# Single edits to a minibinder against a Katanobacteria DUF4145 domain-containing protein

The starting design is a 65-residue minibinder that lays its first helix and the following loop against a largely helical surface of its target, a DUF4145 domain-containing protein from Katanobacteria. All structures and binding effects described here are inferred by computation, not observed in experiments.

Target sequence: MFNFLKKLFGPGLFSTITKHNLTSAEEESIKIAWARVENYLSISSPSSLRQAVVEADKIFDKALKSLVKGETMGERLKNAKNLFRDYRDYQDVWEAHKIRNAIVHEDSYEAPYFVTKEAISKFKKGLSDIGISV

Starting binder sequence: MTEREKAAVRTAIEALEKVEFMARLALRPGQPGPGPPPNEDERRRLRNIASMARRGINALKELLA

Here is the predicted structure of the unmutated complex.
């Protein structure tokens, strides 16, 4: 169904439809949640930086759940490729998601401070690409 | 060692820690992502990069001891 509609109506109409999938309430909720990420960043302890990455990933996926189909964030990210204005920004969000997975699942993978900050910046840029300025 | 020299060493350690982390991240198995997973040659190069970064980190940490 999705691919058939894209074929029938072309990328221009499809792109217009996807730009309007978030409600004002959903967008505001994401912006409020992102303030928590900024607070964790300002604290900058190792545990706060870990929480900042975990929260940024969760918030990004909240936006994806409103925009694309998928059972996992990985599937939703694959389906969101064309929502990004720049392929590099798409790759960067994937990398940030992989960093979050490494931090959460492997205790021996303590991320350096600057890797953690970069991951959060990549999620922030990705949100902007898909239409949410935080 | 001067405080300026110590600061430069710490900066180099941080850079090498990033290199090591990113190489080992690329080696993590079963990661979904854009494009194909690294092939055998790419994995070998990534392991070498991580090992060289770790050796550099260890050498620089000895200077701070």
């Amino acid at each position: 169904m999705f691919n058939f509609l894209k074929k029938l109506f072309g990328p221009g109409l499809f792109s217009t439809i996807t730009k309007h999938n978030l409600t004002s309430a959903e967008e505001e909720s994401i912006k409020i949640a992102w303030a928590r990420v900024e607070n964790y960043l300002s604290i900058s302890s190792p545990s706060s930086l870990r929480q900042a990455v975990v929260e940024a990933d969760k918030i990004f996926d909240k936006a994806l759940k409103s925009l694309v189909k998928g059972e996992t964030m990985g599937e939703r990210l694959k389906n969101a490729k064309n929502l990004f204005r720049d392929y590099r920004d798409y790759q960067d969000v994937w990398e940030a998601h992989k960093i979050r997975n490494a931090i959460v699942h492997e205790d021996s993978y303590e991320a350096p401070y600057f890797v953690t900050k970069e991951a959060i910046s990549k999620f922030k840029k990705g949100l902007s690409d898909i239409g949410i300025s935080v | 060692m001067t405080e300026r020299e110590k600061a430069a060493v710490r900066t180099a350690i941080e850079a090498l820690e990033k290199v090591e982390f990113m190489a080992r991240l690329a080696l993590r198995p079963g990661q979904p992502g854009p494009g194909p997973p690294p092939n055998e040659d790419e994995r070998r190069r990534l392991r070498n990069i991580a090992s060289m970064a770790r050796r550099g980190i260890n050498a620089l940490k000895e200077l701070l001891a």

Along the binder's first helix, Glu14, Glu17 and Lys18 cover the target patch formed by Pro112, Phe114 and Val115, and Lys18 makes a salt bridge with target Glu118. Binder Phe21 sits among mostly hydrophobic side chains, while Met22 and Leu25 face the target helix bearing Glu95, Lys98 and Ile99. In the binder's loop, Arg28 pairs with target Glu106, Gln31 lies against target Lys98, and Pro32 and Pro34 rest on target Trp94.

Each variant is compared with the reference, the best design up to that point, which is initially the starting design.

## F21I

The likely effect of F21I is that binding gets much weaker. In the reference, binder Phe21 reaches from the first helix to target Ile99, Tyr109, Ala111, Pro112 and Val115. The variant cannot be placed reliably on the target, so its contacts are unknown. Isoleucine is also hydrophobic, but its shorter, branched side chain probably cannot fill the space occupied by a flat ring. Phe21 stays.

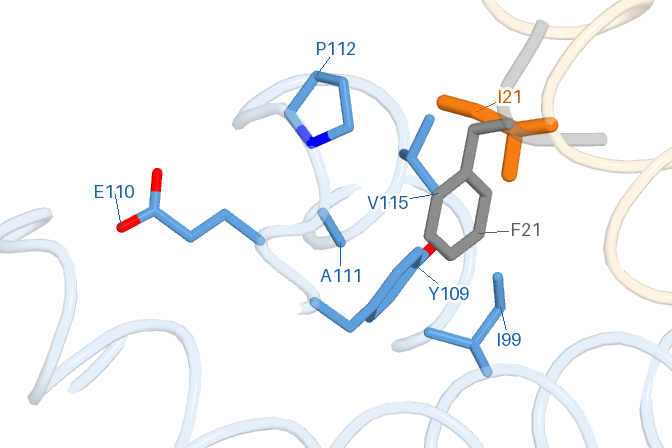
F21I, with the old side chain in gray, the new one in orange, and target residues including Ile99, Tyr109, Pro112 and Val115 in blue. These views use one predicted model apiece and draw its polar contacts as dashes; the description keeps to bonds found in a majority of the models.

## G35N

G35N is predicted to strengthen binding to the target. Binder Gly35, in the loop, has no persistent target contact, and asparagine only grazes target Gln91. So light a contact explains little; replacing a flexible glycine may also help the loop hold its bound shape. The edit is carried forward into the reference.

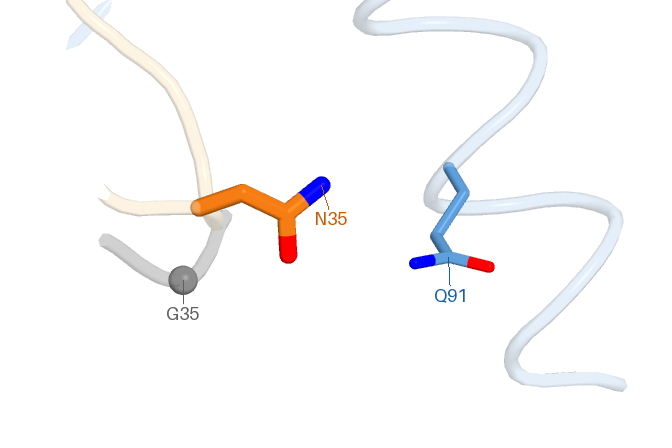
G35N beside target Gln91.

## P32E

Relative to the reference, predicted binding improves with P32E. Binder Pro32 leans on target Trp94, and glutamate preserves that contact while adding a salt bridge to target Lys78. This loop position appears to suit a side chain that can lie along the indole ring and present a negative charge to the lysine. The reference becomes G35N+P32E.

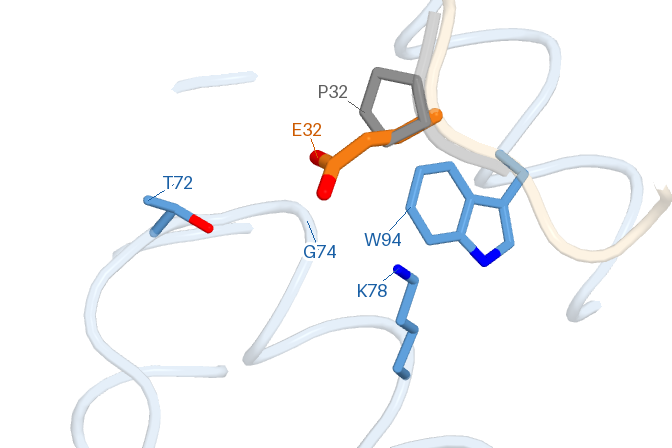
P32E with target Thr72, Gly74, Lys78 and Trp94.

## E32D

If E32D is made, the variant is expected to roughly match the reference as a binder. Aspartate is a methylene shorter than binder Glu32, yet it retains both the salt bridge to target Lys78 and the contact with target Trp94. The site seems to accept either length of acidic side chain. With no clear gain, Glu32 is retained.

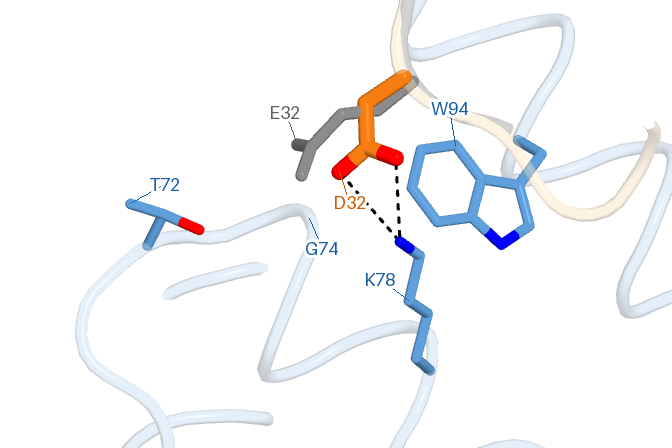
E32D with target Thr72, Gly74, Lys78 and Trp94.

## E32S

The computed effect of E32S is that binding gets weaker. Small, neutral serine loses the salt bridge of binder Glu32 and makes only glancing contact with target Lys78, Trp94 and Lys98. Set beside the aspartate variant, this suggests that polarity alone cannot replace the charge and reach of a carboxylate. The edit is dropped.

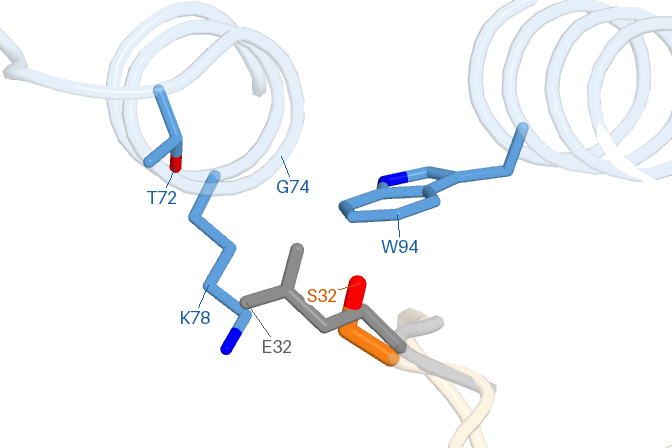
E32S near target Thr72, Gly74, Lys78 and Trp94.

## E17M

E17M leaves modelled binding to the target essentially unchanged. Glutamate and methionine at this position of the binder's first helix both lie against target Pro112. The contact probably relies on the aliphatic stretch common to both, so greater hydrophobicity adds little. The reference keeps Glu17.

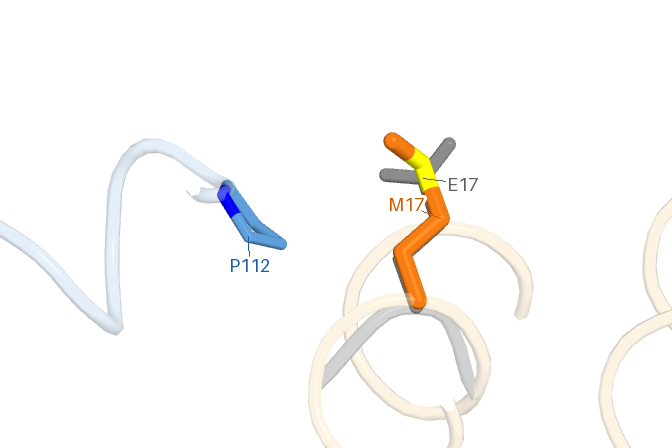
E17M next to target Pro112.

## L25W

With L25W, predicted binding deteriorates sharply relative to the reference. Binder Leu25 fits against target Lys98 and Ile99. Tryptophan keeps these partners, extends to target Ala102 and Tyr109, and forms a hydrogen bond with target Glu95.

Contacts also shift elsewhere. Binder Lys18 and Phe21 gain contact with target Phe114, and binder Pro34 with target Tyr90, but binder Glu14, Glu17 and Lys18 part from target Phe114, Pro112 and Val115, respectively. The bulky indole may push the first helix into a poorer seating despite its own added contacts. Leu25 stays.

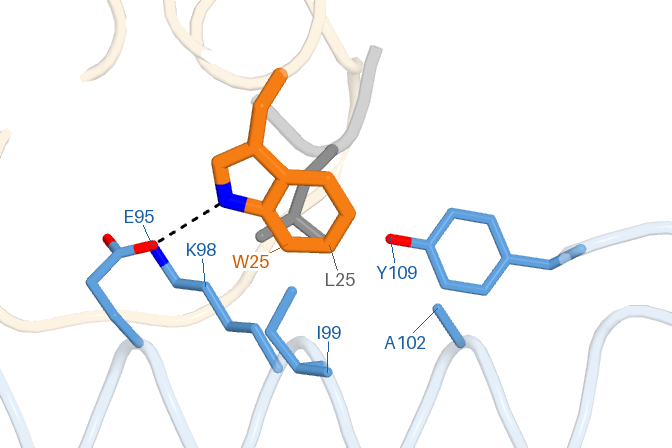
L25W among target Glu95, Lys98, Ile99, Ala102 and Tyr109.

## R24K

If R24K is introduced, predicted binding stays about level with the reference. Binder Arg24, on the first helix, only brushes target Tyr109, and lysine does the same. The exchange conserves both the positive charge and a marginal contact, which is consistent with the neutral result. It is not carried forward.

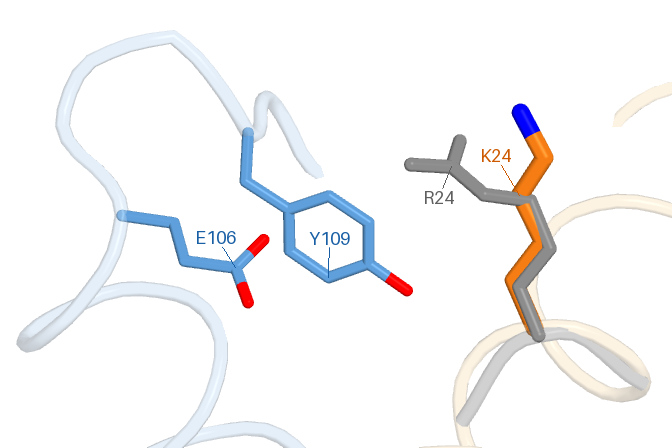
R24K with target Glu106 and Tyr109.

## F21W

The expected effect of F21W is weaker binding. In the current reference, binder Phe21 contacts target Ile99, Ala111, Pro112 and Val115. Tryptophan retains these and also meets target Ala102, Ile103 and Tyr109, so lost contacts do not explain the decline. Taken with F21I, the result suggests a site shaped for a phenyl ring, where a larger aromatic fits awkwardly. Phe21 is retained.

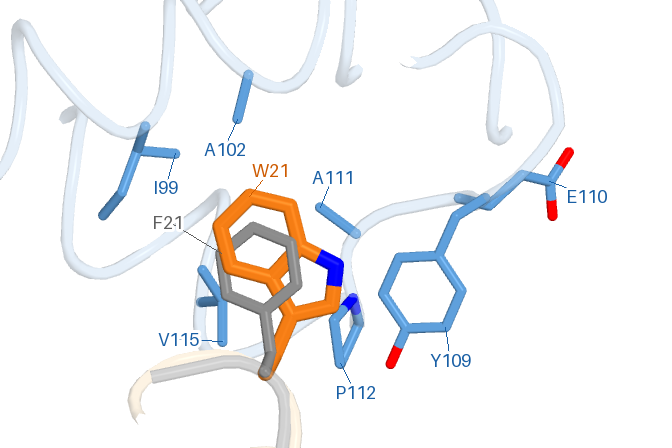
F21W among target residues including Ile99, Ala102, Tyr109, Pro112 and Val115.

## P34V

P34V is predicted to weaken binding to the target greatly. Binder Pro34 rests on target Trp94, whereas valine contacts target Tyr87, Tyr90 and Gln91 as well. The broader footprint does not account for the loss. Proline's ring restricts the backbone, and the loop may depend on that restraint, which valine cannot reproduce. The edit is discarded.

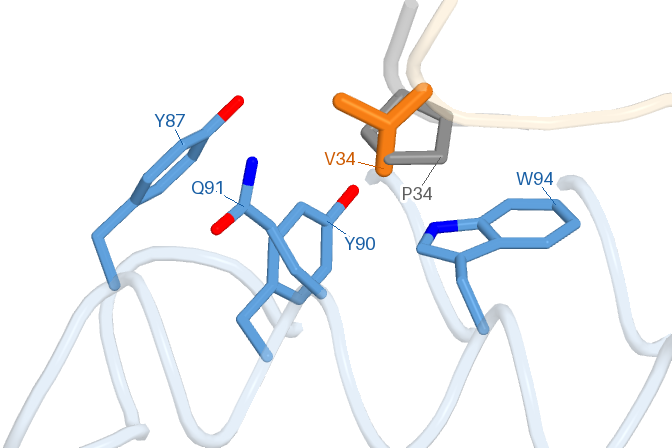
P34V with target Tyr87, Tyr90, Gln91 and Trp94.

## E32F

Relative to the reference, computed binding deteriorates with E32F. Phenylalanine gives up the salt bridge between binder Glu32 and target Lys78. An aromatic ring could in principle stack on target Trp94, but this one merely skims it and target Lys98. As with serine, losing the charge pair and the close packing is the probable cost. Glu32 stays.

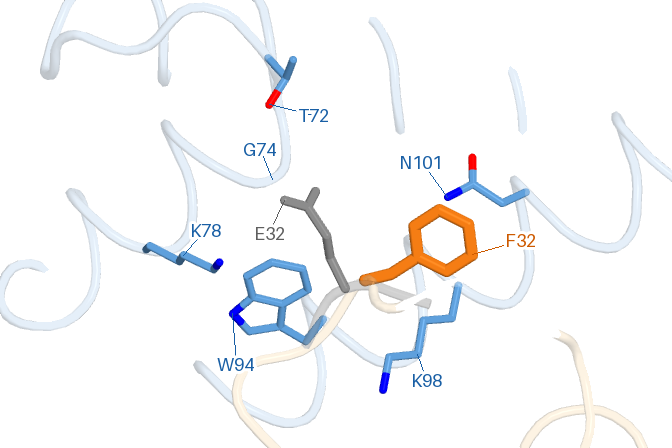
E32F near target residues including Lys78, Trp94, Lys98 and Asn101.

## P34G

If P34G is made, the reference is expected to be the better binder by a wide margin. Glycine removes the ring that binder Pro34 sets against target Trp94, and no dependable bound arrangement emerges for the variant. Both a larger and a smaller replacement thus fare badly, supporting the inference that proline's particular shape and rigidity matter. Pro34 is retained.

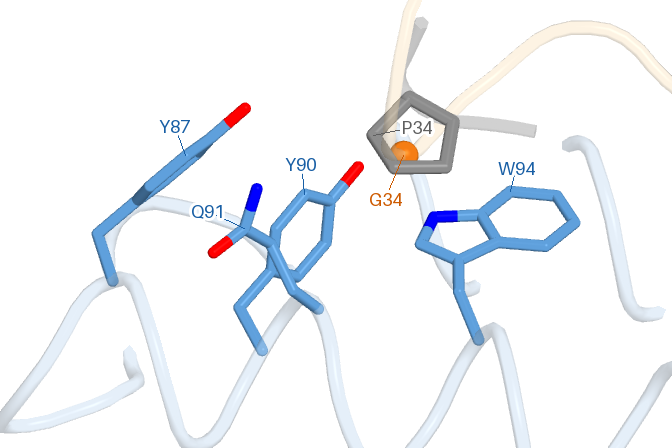
P34G with target Tyr87, Tyr90, Gln91 and Trp94.

## G33R

The predicted effect of G33R is that binding gets much weaker. Binder Gly33, in the loop, makes only faint contact with target Lys78, Trp94 and Lys98. The variant's position on the target is too uncertain to assign new contacts. A side chain may disturb a turn that suits glycine, and a positive charge near the target's lysines could add repulsion. The reference is unchanged.

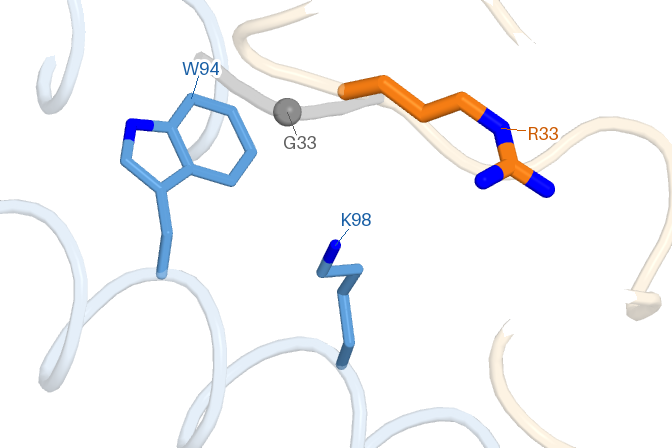
G33R beside target Trp94 and Lys98.

## K18Y

K18Y strengthens modelled binding to the target. In the reference, binder Lys18 contacts target Val115 and forms a salt bridge with target Glu118. Tyrosine gives up the charge pair and instead lies across target Phe114, Val115 and Glu118, suggesting that this patch rewards a broad ring more than an ionic partner.

Elsewhere, binder Met22 gains contact with target Ile99 and binder Asn35 forms a hydrogen bond with target Gln91, while binder Phe21 loses contact with target Ala111. These adjustments may contribute too. The reference becomes K18Y+P32E+G35N.

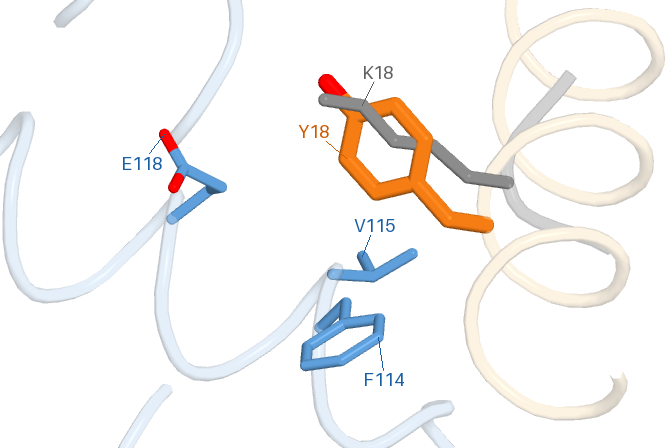
K18Y with target Phe114, Val115 and Glu118.

## K61E

With K61E, predicted binding persists at about the level of the reference. Position 61 lies on the binder's second helix, where neither lysine nor glutamate consistently meets the target. The charge reversal is presumably too remote from the interface to matter, and it is not adopted.

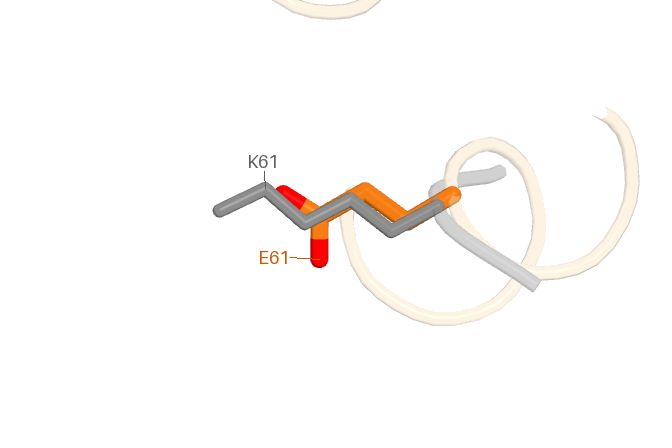
K61E, with no target residue close enough to be drawn.

## Y18F

If Y18F is introduced, the variant is expected to bind about as well as the reference. Phenylalanine covers target Phe114, Val115 and Glu118 just as binder Tyr18 does. Because the edit removes only the hydroxyl, it points to the aromatic ring as the useful feature of K18Y. Tyr18 remains in the reference.

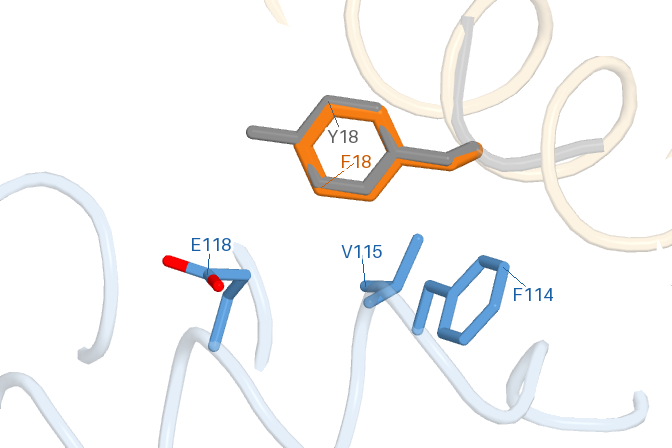
Y18F with target Phe114, Val115 and Glu118.

## N35R

The computed effect of N35R is that binding gets neither clearly stronger nor clearly weaker. Arginine trades the hydrogen bond between binder Asn35 and target Gln91 for light contact with target Gln91 and Glu95. Meanwhile, a backbone hydrogen bond appears between binder Glu32 and target Lys98. The changes may offset one another, or simply having a residue other than glycine here may be what counts. Asn35 stays.

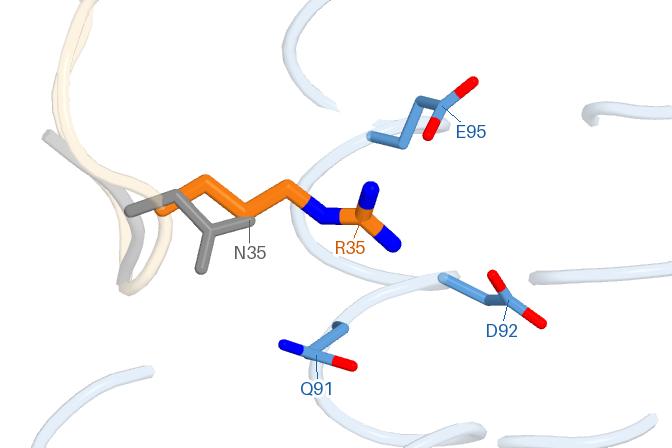
N35R near target Gln91, Asp92 and Glu95.

## G33M

G33M is predicted to weaken binding to the target. Methionine presses against target Trp94 and Lys98, which binder Gly33 only grazes. Binder Leu25 gains a backbone hydrogen bond to target Lys98, but binder Pro34 loses contact with target Gln91. Since a neutral side chain is also unfavorable, though less so than arginine, the loop probably relies on glycine's small size or backbone freedom. The edit is dropped.

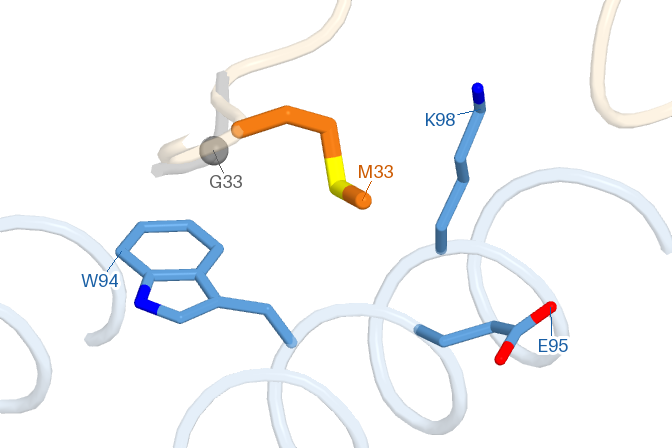
G33M with target Trp94, Glu95 and Lys98.

## R24V

Relative to the reference, modelled binding is about the same with R24V. Valine removes both the charge of binder Arg24 and its slight contact with target Tyr109, and finds no lasting partner of its own. Together with R24K, this suggests that position 24 contributes little to the interface. Arg24 is retained.

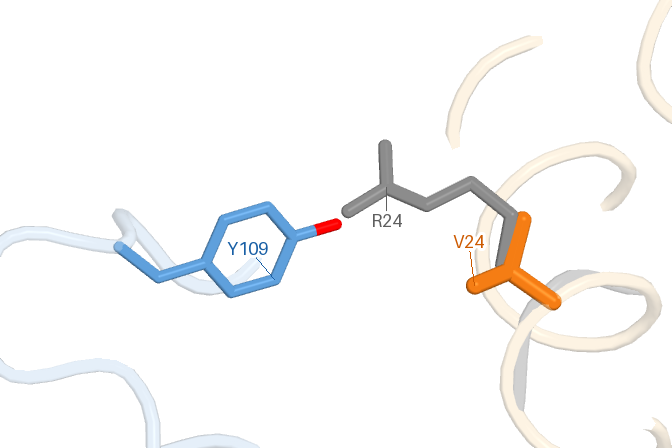
R24V beside target Tyr109.

## The final design and what the predictions favor

The best design overall is K18Y+P32E+G35N. It is predicted to bind far better than the starting design, and its interface is modelled with confidence.

Final binder sequence: MTEREKAAVRTAIEALEYVEFMARLALRPGQEGPNPPPNEDERRRLRNIASMARRGINALKELLA

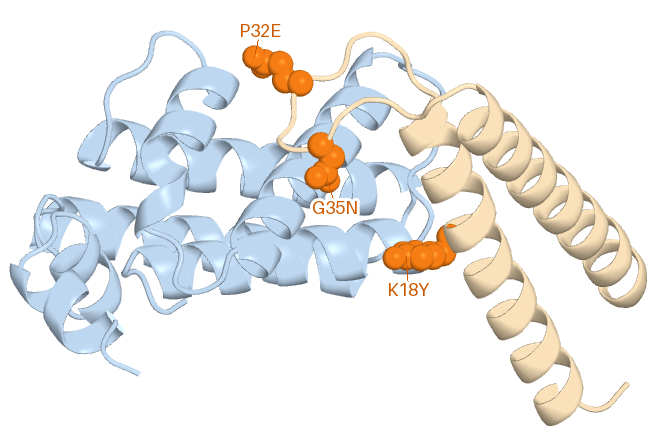
The final complex, with the target in pale blue, the binder in pale orange, and the side chains introduced by K18Y+P32E+G35N as orange spheres.

On the binder's first helix, the predictions favor hydrophobic side chains of closely matched size. Position 18 does well with tyrosine or phenylalanine over target Phe114, Val115 and Glu118, even at the cost of a salt bridge. Position 21 prefers phenylalanine to isoleucine or tryptophan among target Ile99, Ile103, Tyr109, Pro112 and Val115. Position 25 strongly prefers leucine to tryptophan against target Lys98 and Ile99.

In the binder's loop, they favor an arrangement built around target Trp94: glutamate or aspartate at 32 to pair with target Lys78, glycine at 33, and proline at 34 against target Tyr90, Gln91 and Trp94. At binder position 35, asparagine improves on glycine, and arginine serves about equally well. Binder positions 17, 24 and 61 tolerate the replacements tried without benefiting from them.

The predictions argue against removing the acid at binder position 32, replacing the Gly33–Pro34 pair, or enlarging Phe21 or Leu25 to tryptophan. On this surface, a side chain that touches more of the target is often predicted to give weaker binding, so fit and loop shape appear to be better guides than added bulk.